# Side-chain swaps in a nanobody against an S1 motif domain-containing protein

Target, an S1 motif domain-containing protein from Spirosomataceae: MTWQEAKKEYVIGQKIEGKVIYKAPFGDFIDLGVNQEFTVLIQIVDIFNMTEDNYKNKNYHPLGSIVSGIIIGFREHDKQIIFSQKT

Starting nanobody, numbered sequentially along the chain: QVQLQESGGGLVQAGGSLRLSCAASGTILSDYYVGWYRQAPGKQREWVAGIFSGGDTDYADFVKGRFTISRDNAKNTVFLQMNSLKPEDTAVYYCNRFRPLPPRELGPWGKGTQVTVSS

Predicted complex (target, then binder):
């Protein structure tokens, strides 16, 4: 799925679900299982029930786990869908 | 080939301000996510702030409202303005670029710049 196709397929407010494929210090990258040529990111500030201890110990969203949330935006320059667990 | 140079650290009294610089060669920082990170002795390196290629910014809760990340594309430089500094901000500060598309990875870490905040 290309970035142009993704912008037609997905909308703000839509629930998405996928697998954690990379854990960055600022958030987790998600695979939607659509052979994506774009990124899907949940930033640390958008993770439900994040505590300082959970963050420091990386005790959240293990690599390979399934996570879900609501699309909150699209970053054109980054070809990136952003989503949140905070409604 | 790609080099990031941190500068602008130093000794400052609590409540003071510093401006850190991350100057790059061999890469165009405006094409990447650029983050600031810090490491105090005996602690893990922690994320402080970041700026996305489109200019959106994000901050760790412990610096929100005190620190501001910015970018000067003409100078190929990212800045961290640190205000209202506290002794707990004492650390070596690093910048790093991040490539979000495969292969996803941070670049190699530089030497960093020491920030010391006295009480």

All structures and binding changes here were computed predictions, not measurements.

## Candidate 1: Phe98Leu

The predicted verdict on Phe98Leu was much weaker binding. In the binder's CDR3, Phe98 had rested against the target's aromatic Tyr22, Phe26 and Phe29. With leucine, the complex could not be modelled reliably. Leucine is hydrophobic too, but probably lacked the broad, flat face needed to cover those rings.

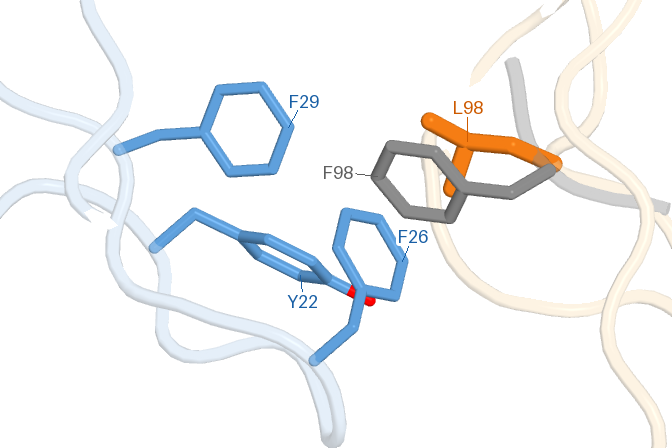
Phe98Leu laid onto the earlier pose near Tyr22, Phe26 and Phe29, with the old side chain gray, the new one orange and target residues blue. Throughout, dashed lines are the polar contacts of just the one model drawn; the discussion ignores those that don't recur across predictions.

## Candidate 2: Phe98Thr and Arg104His

The binder bearing Phe98Thr and Arg104His was predicted to engage the target far less tightly than the working design. Both original CDR3 residues had leaned on the target's Tyr22 and Phe29, and the variant had no dependable pose. Losing the ring at 98 may have been enough, so the histidine's effect remained unknown.

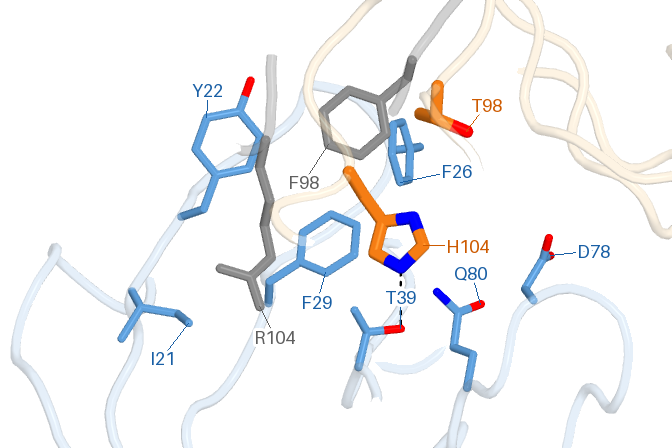
Phe98Thr and Arg104His with target residues including Tyr22, Phe26 and Phe29.

## Candidate 3: Gly54Ile

For Gly54Ile, modelled binding fell far below that of the working design. This CDR2 glycine had only grazed the target's His77 and Asp78, and isoleucine left the binder's placement uncertain. A branched, greasy side chain may have suited this polar edge poorly, or strained the loop.

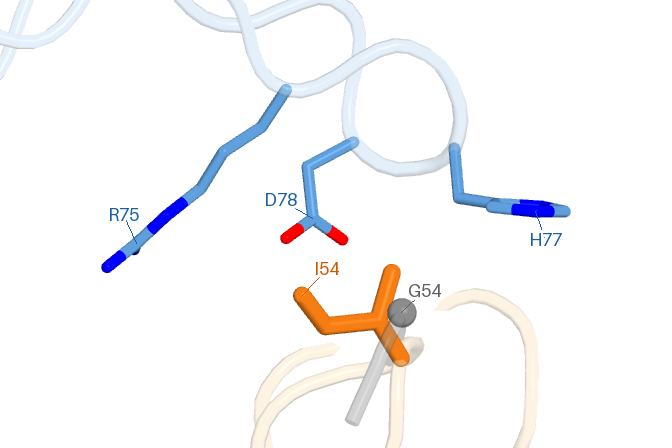
Gly54Ile beside the target's Arg75, His77 and Asp78.

## Candidate 4: Asp56Gly

Asp56Gly came out as a likely much looser binder. Asp56, in CDR2, had formed a salt bridge with the target's Arg75, and the glycine variant gave no trustworthy complex. Glycine offers no side chain to pair with arginine and makes a backbone more flexible, and either could have mattered.

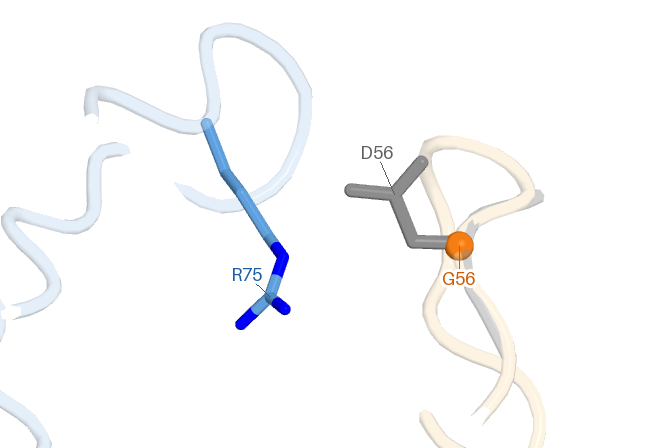
Asp56Gly laid onto the earlier pose beside the target's Arg75.

## Candidate 5: Gly54Asp and Pro100Leu

Relative to the working design, Gly54Asp with Pro100Leu made the predicted interaction stronger. In CDR2, Asp54 lay against the target's Arg75 and formed a salt bridge that glycine could not. In CDR3, proline had just brushed the target's Phe29 and Thr39, whereas Leu100 settled against Phe26, Phe29 and Asp78. The binder's Phe52 lost its contact with Asp78.

Charge pairing and fuller hydrophobic coverage were both plausible causes, and neither swap was tested alone. Both entered the working design.

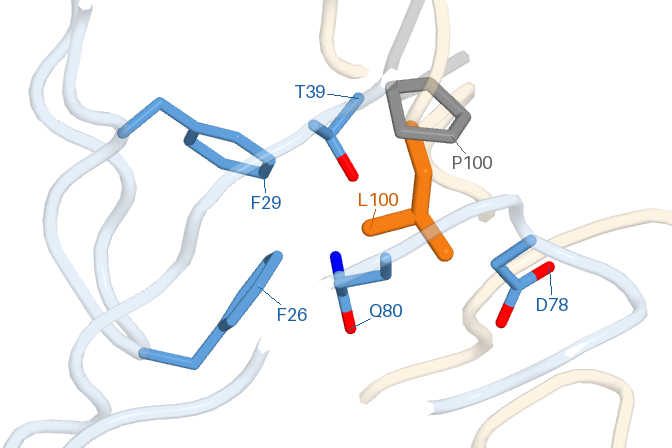
Pro100Leu with the target's Phe26, Phe29, Thr39, Asp78 and Gln80.

## Candidate 6: Glu105Phe

The computed verdict on Glu105Phe was weaker binding. The CDR3 glutamate had made only glancing contact with the target's Tyr22, and phenylalanine did the same. The ring found no substantial partner, though the contacts did not explain the decline.

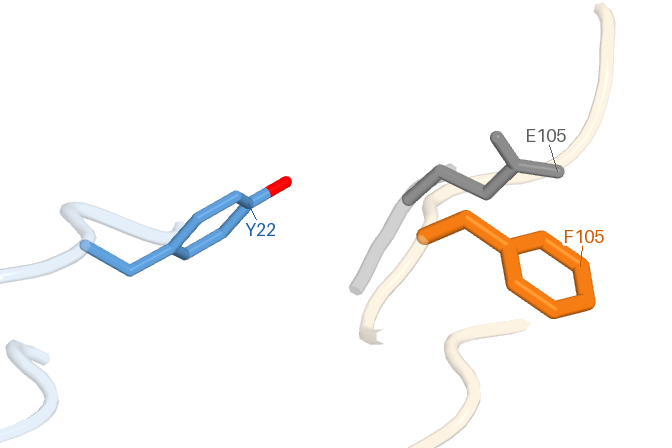
Glu105Phe near the target's Tyr22.

## Candidate 7: Tyr33Leu

With Tyr33Leu, the binder was expected to hold the target far less tightly than the working design did. Tyr33, in CDR1, had pressed against Phe26 in a target loop. Leucine yielded no reliable pose, suggesting that tyrosine's ring, reach or hydroxyl supplied something that plain hydrophobicity could not.

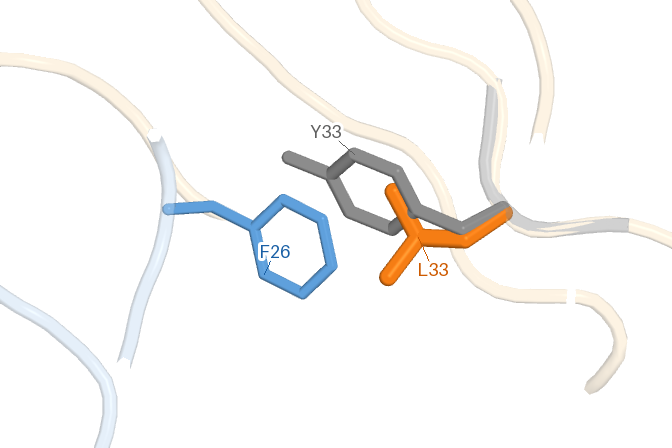
Tyr33Leu laid onto the earlier pose next to the target's Phe26.

## Candidate 8: Phe52Asp and Ser53Lys

Modelled binding of the Phe52Asp and Ser53Lys variant was much weaker than the working design's. In CDR2, Phe52 had covered the target's Phe26, Leu41, Gln43 and Arg75, while Ser53 had hydrogen-bonded to His77 and Asp78. No convincing complex emerged. Burying a charge near Phe26 and Leu41 would be costly, and lysine might have crowded the loop, but the effects could not be separated.

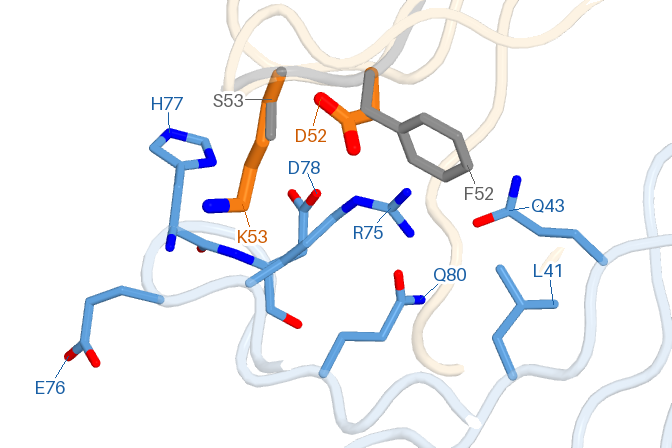
Phe52Asp and Ser53Lys laid onto the earlier pose near the target's Leu41, Gln43, Arg75, His77 and Asp78.

## Candidate 9: Asp31Asn

Asp31Asn was predicted to be on par with the working design. The CDR1 aspartate had scarcely reached the target's His77, while asparagine rested against it and formed a hydrogen bond. A new polar contact may only repay the cost of displacing water. Asp31 stayed.

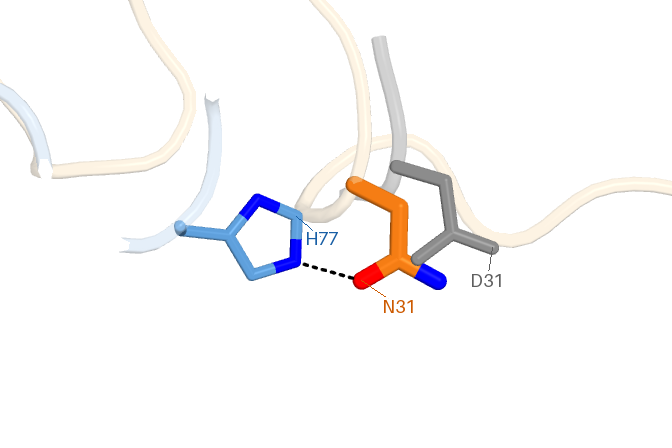
Asp31Asn beside the target's His77.

## Candidate 10: Phe52Val

Against the working design, Phe52Val weakened the predicted interaction sharply. The CDR2 ring had spanned the target's Phe26, Leu41, Gln43 and Arg75, and with valine the binder had no credible placement. This swap added no charge and left Ser53 alone, so the position seemed to need a large hydrophobic surface.

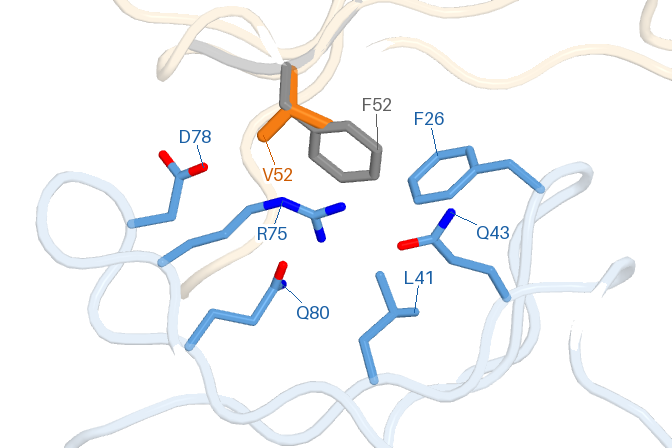
Phe52Val laid onto the earlier pose near the target's Phe26, Leu41, Gln43 and Arg75.

## Candidate 11: Ser53Gly

For Ser53Gly, the predicted verdict was improved binding. Glycine gave up this CDR2 serine's hydrogen bonds to the target's His77 and Asp78, and only skimmed those residues. Meanwhile, the binder's Ser30 in CDR1 gained a backbone hydrogen bond to His77. Removing the side chain may have let the loops settle more comfortably. Gly53 joined the working design.

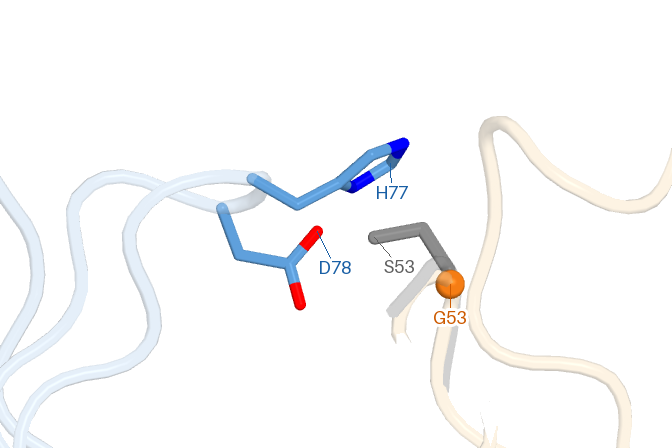
Ser53Gly beside the target's His77 and Asp78.

## Candidate 12: Asp58Glu

The binder carrying Asp58Glu was predicted to grip the target much less tightly than the working design. Asp58, in CDR2, had hydrogen-bonded to the target's Gln43 and touched Val45. Glutamate still lay against Gln43 but lost both the bond and the Val45 contact. The charge was unchanged, so the extra methylene probably misplaced the carboxylate.

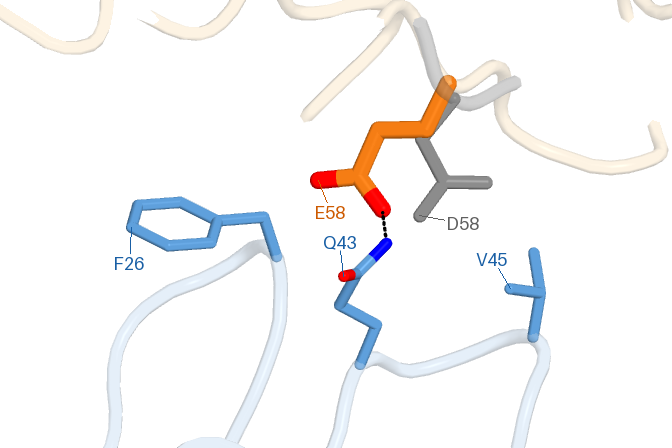
Asp58Glu with the target's Phe26, Gln43 and Val45.

## Candidate 13: Glu105Gln

The Glu105Gln variant bound far less strongly than the working design in the prediction. It could not be placed with confidence, although the CDR3 glutamate had hardly met the target's Tyr22. The contacts offered no explanation for so large an effect.

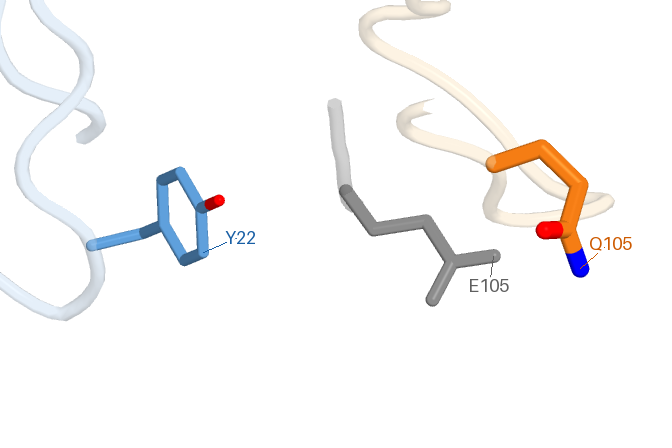
Glu105Gln laid onto the earlier pose near the target's Tyr22.

## Candidate 14: Ser30Asn and Phe98Val

Ser30Asn with Phe98Val was expected to be a much looser binder. In CDR1, Asn30 preserved the backbone hydrogen bond to the target's His77. In CDR3, Phe98 had contacted the target's Tyr22, Ala24, Phe26 and Phe29, but valine reached only Phe26. The binder's Leu100 also lost Phe26 and Phe29. Valine was the likelier cause, in line with Phe98Leu, though this pairing could not prove it.

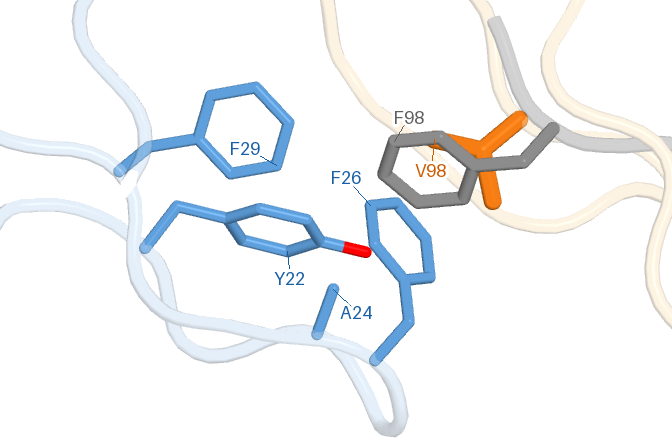
Phe98Val with the target's Tyr22, Ala24, Phe26 and Phe29.

## Candidate 15: Tyr33Ile

Compared with the working design, Tyr33Ile made the computed interaction much weaker. As with leucine, replacing the CDR1 ring that met the target's Phe26 left no dependable pose. Two aliphatic shapes had now fared alike, supporting a preference for aromatic contact here.

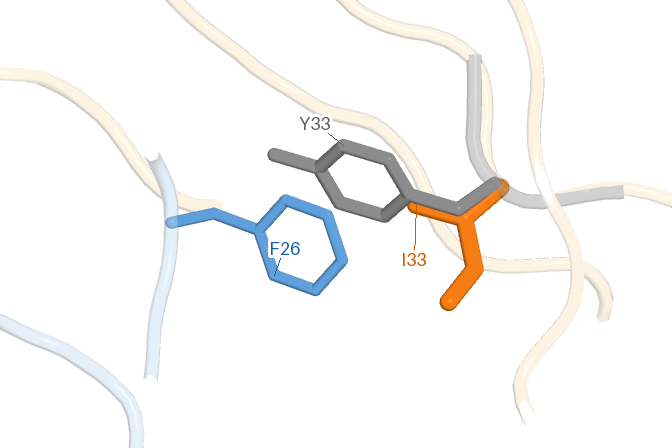
Tyr33Ile laid onto the earlier pose next to the target's Phe26.

## Candidate 16: Leu101Met

The verdict on Leu101Met was steady predicted binding. Both side chains at this CDR3 position rested on the target's Thr39. Methionine is similar in size and hydrophobicity, and apparently did the same job. Leu101 was retained.

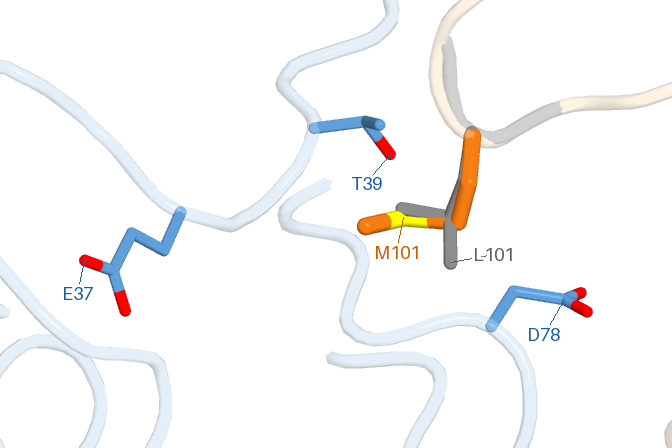
Leu101Met with the target's Glu37, Thr39 and Asp78.

## Candidate 17: Asp56Ser

The binder bearing Asp56Ser was modelled as engaging about as tightly as the working design. In CDR2, the salt bridge to the target's Arg75 became a hydrogen bond. Unlike glycine, serine still offered a polar partner. The binder's Asp54, absent when glycine was tried, may also have made this charge dispensable. Asp56 was kept.

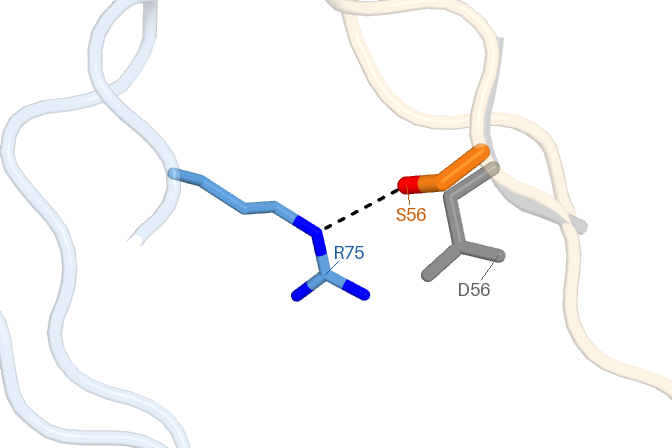
Asp56Ser beside the target's Arg75.

## Candidate 18: Glu105Phe

In this candidate, Glu105Phe was predicted to bind more strongly than the working design. Where glutamate had grazed the target's Tyr22, Phe105 now lay against Pro25, a good partner for an aromatic ring. Elsewhere in CDR3, Pro103 took over from Arg104 against the target's Tyr22 and Phe29, while the binder's Asp58 lost its contact with Val45.

The same swap had lowered predicted binding in candidate 6, and the only sequence difference was Ser53Gly. That distant change may have favored another CDR3 arrangement, although variability in the predictions could also have contributed. Phe105 was carried forward.

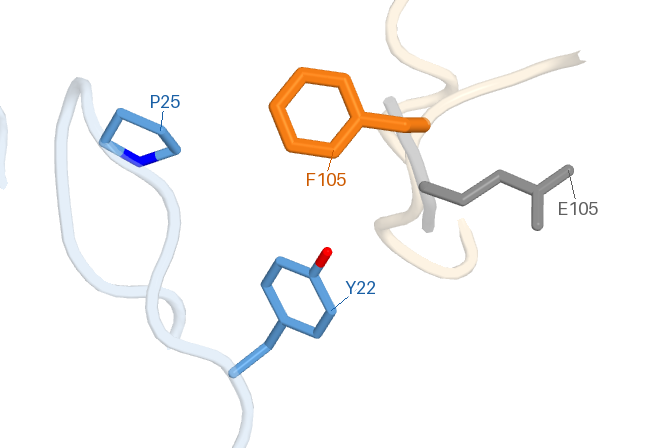
Glu105Phe with the target's Tyr22 and Pro25.

## Candidate 19: Leu100Phe

Leu100Phe came out roughly level with the working design in predicted binding. The CDR3 phenylalanine kept leucine's contacts with the target's Phe26, Phe29 and Asp78 and also reached Gln80. Leucine apparently covered the useful hydrophobic surface already, and it stayed.

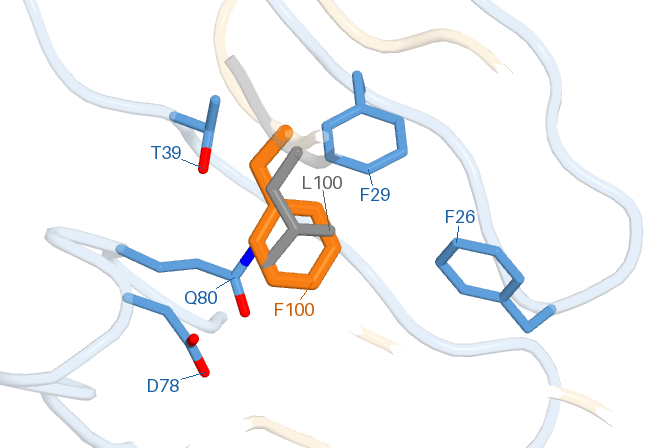
Leu100Phe with the target's Phe26, Phe29, Thr39, Asp78 and Gln80.

## The final design

Candidate 18 was the best overall, combining Ser53Gly, Gly54Asp, Pro100Leu and Glu105Phe. It had a confidently modelled interface and was predicted to bind far better than the starting nanobody.

Final sequence: QVQLQESGGGLVQAGGSLRLSCAASGTILSDYYVGWYRQAPGKQREWVAGIFGDGDTDYADFVKGRFTISRDNAKNTVFLQMNSLKPEDTAVYYCNRFRLLPPRFLGPWGKGTQVTVSS

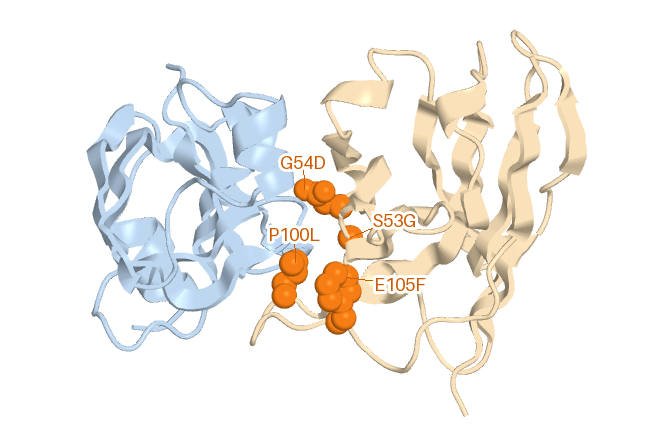
The whole final complex, with the target pale blue, the binder pale orange and the changed side chains as orange spheres.

## What this target wants from a binder

The predictions favored aromatic coverage of the target's hydrophobic surface. The binder's Phe98 sat against Tyr22, Ala24, Phe26 and Phe29, its Tyr33 against Phe26, and its Phe52 against Leu41, Gln43 and Arg75. Framework Trp47 also met Pro25 and Phe26, but was never varied.

Around that core, the binder had more freedom. Leucine or phenylalanine served at 100, and leucine or methionine at 101. Phe105 helped only with Gly53 present, when it reached the target's Pro25.

On the polar side, the predictions favored acidic or hydrogen-bonding partners for the target's Arg75. These were the binder's Asp54, adopted together with Leu100 and tolerated despite the nearby like charge of the target's Asp78, and aspartate or serine at 56. They also favored glycine at binder position 53 and the short reach of Asp58 toward the target's Gln43.

The binder swaps to avoid, by these predictions, were non-aromatic replacements at 33, 52 or 98, isoleucine at 54, glycine at 56, glutamate at 58 and glutamine at 105. Extra contacts alone, as with Asn31 and Phe100, did not guarantee tighter predicted binding.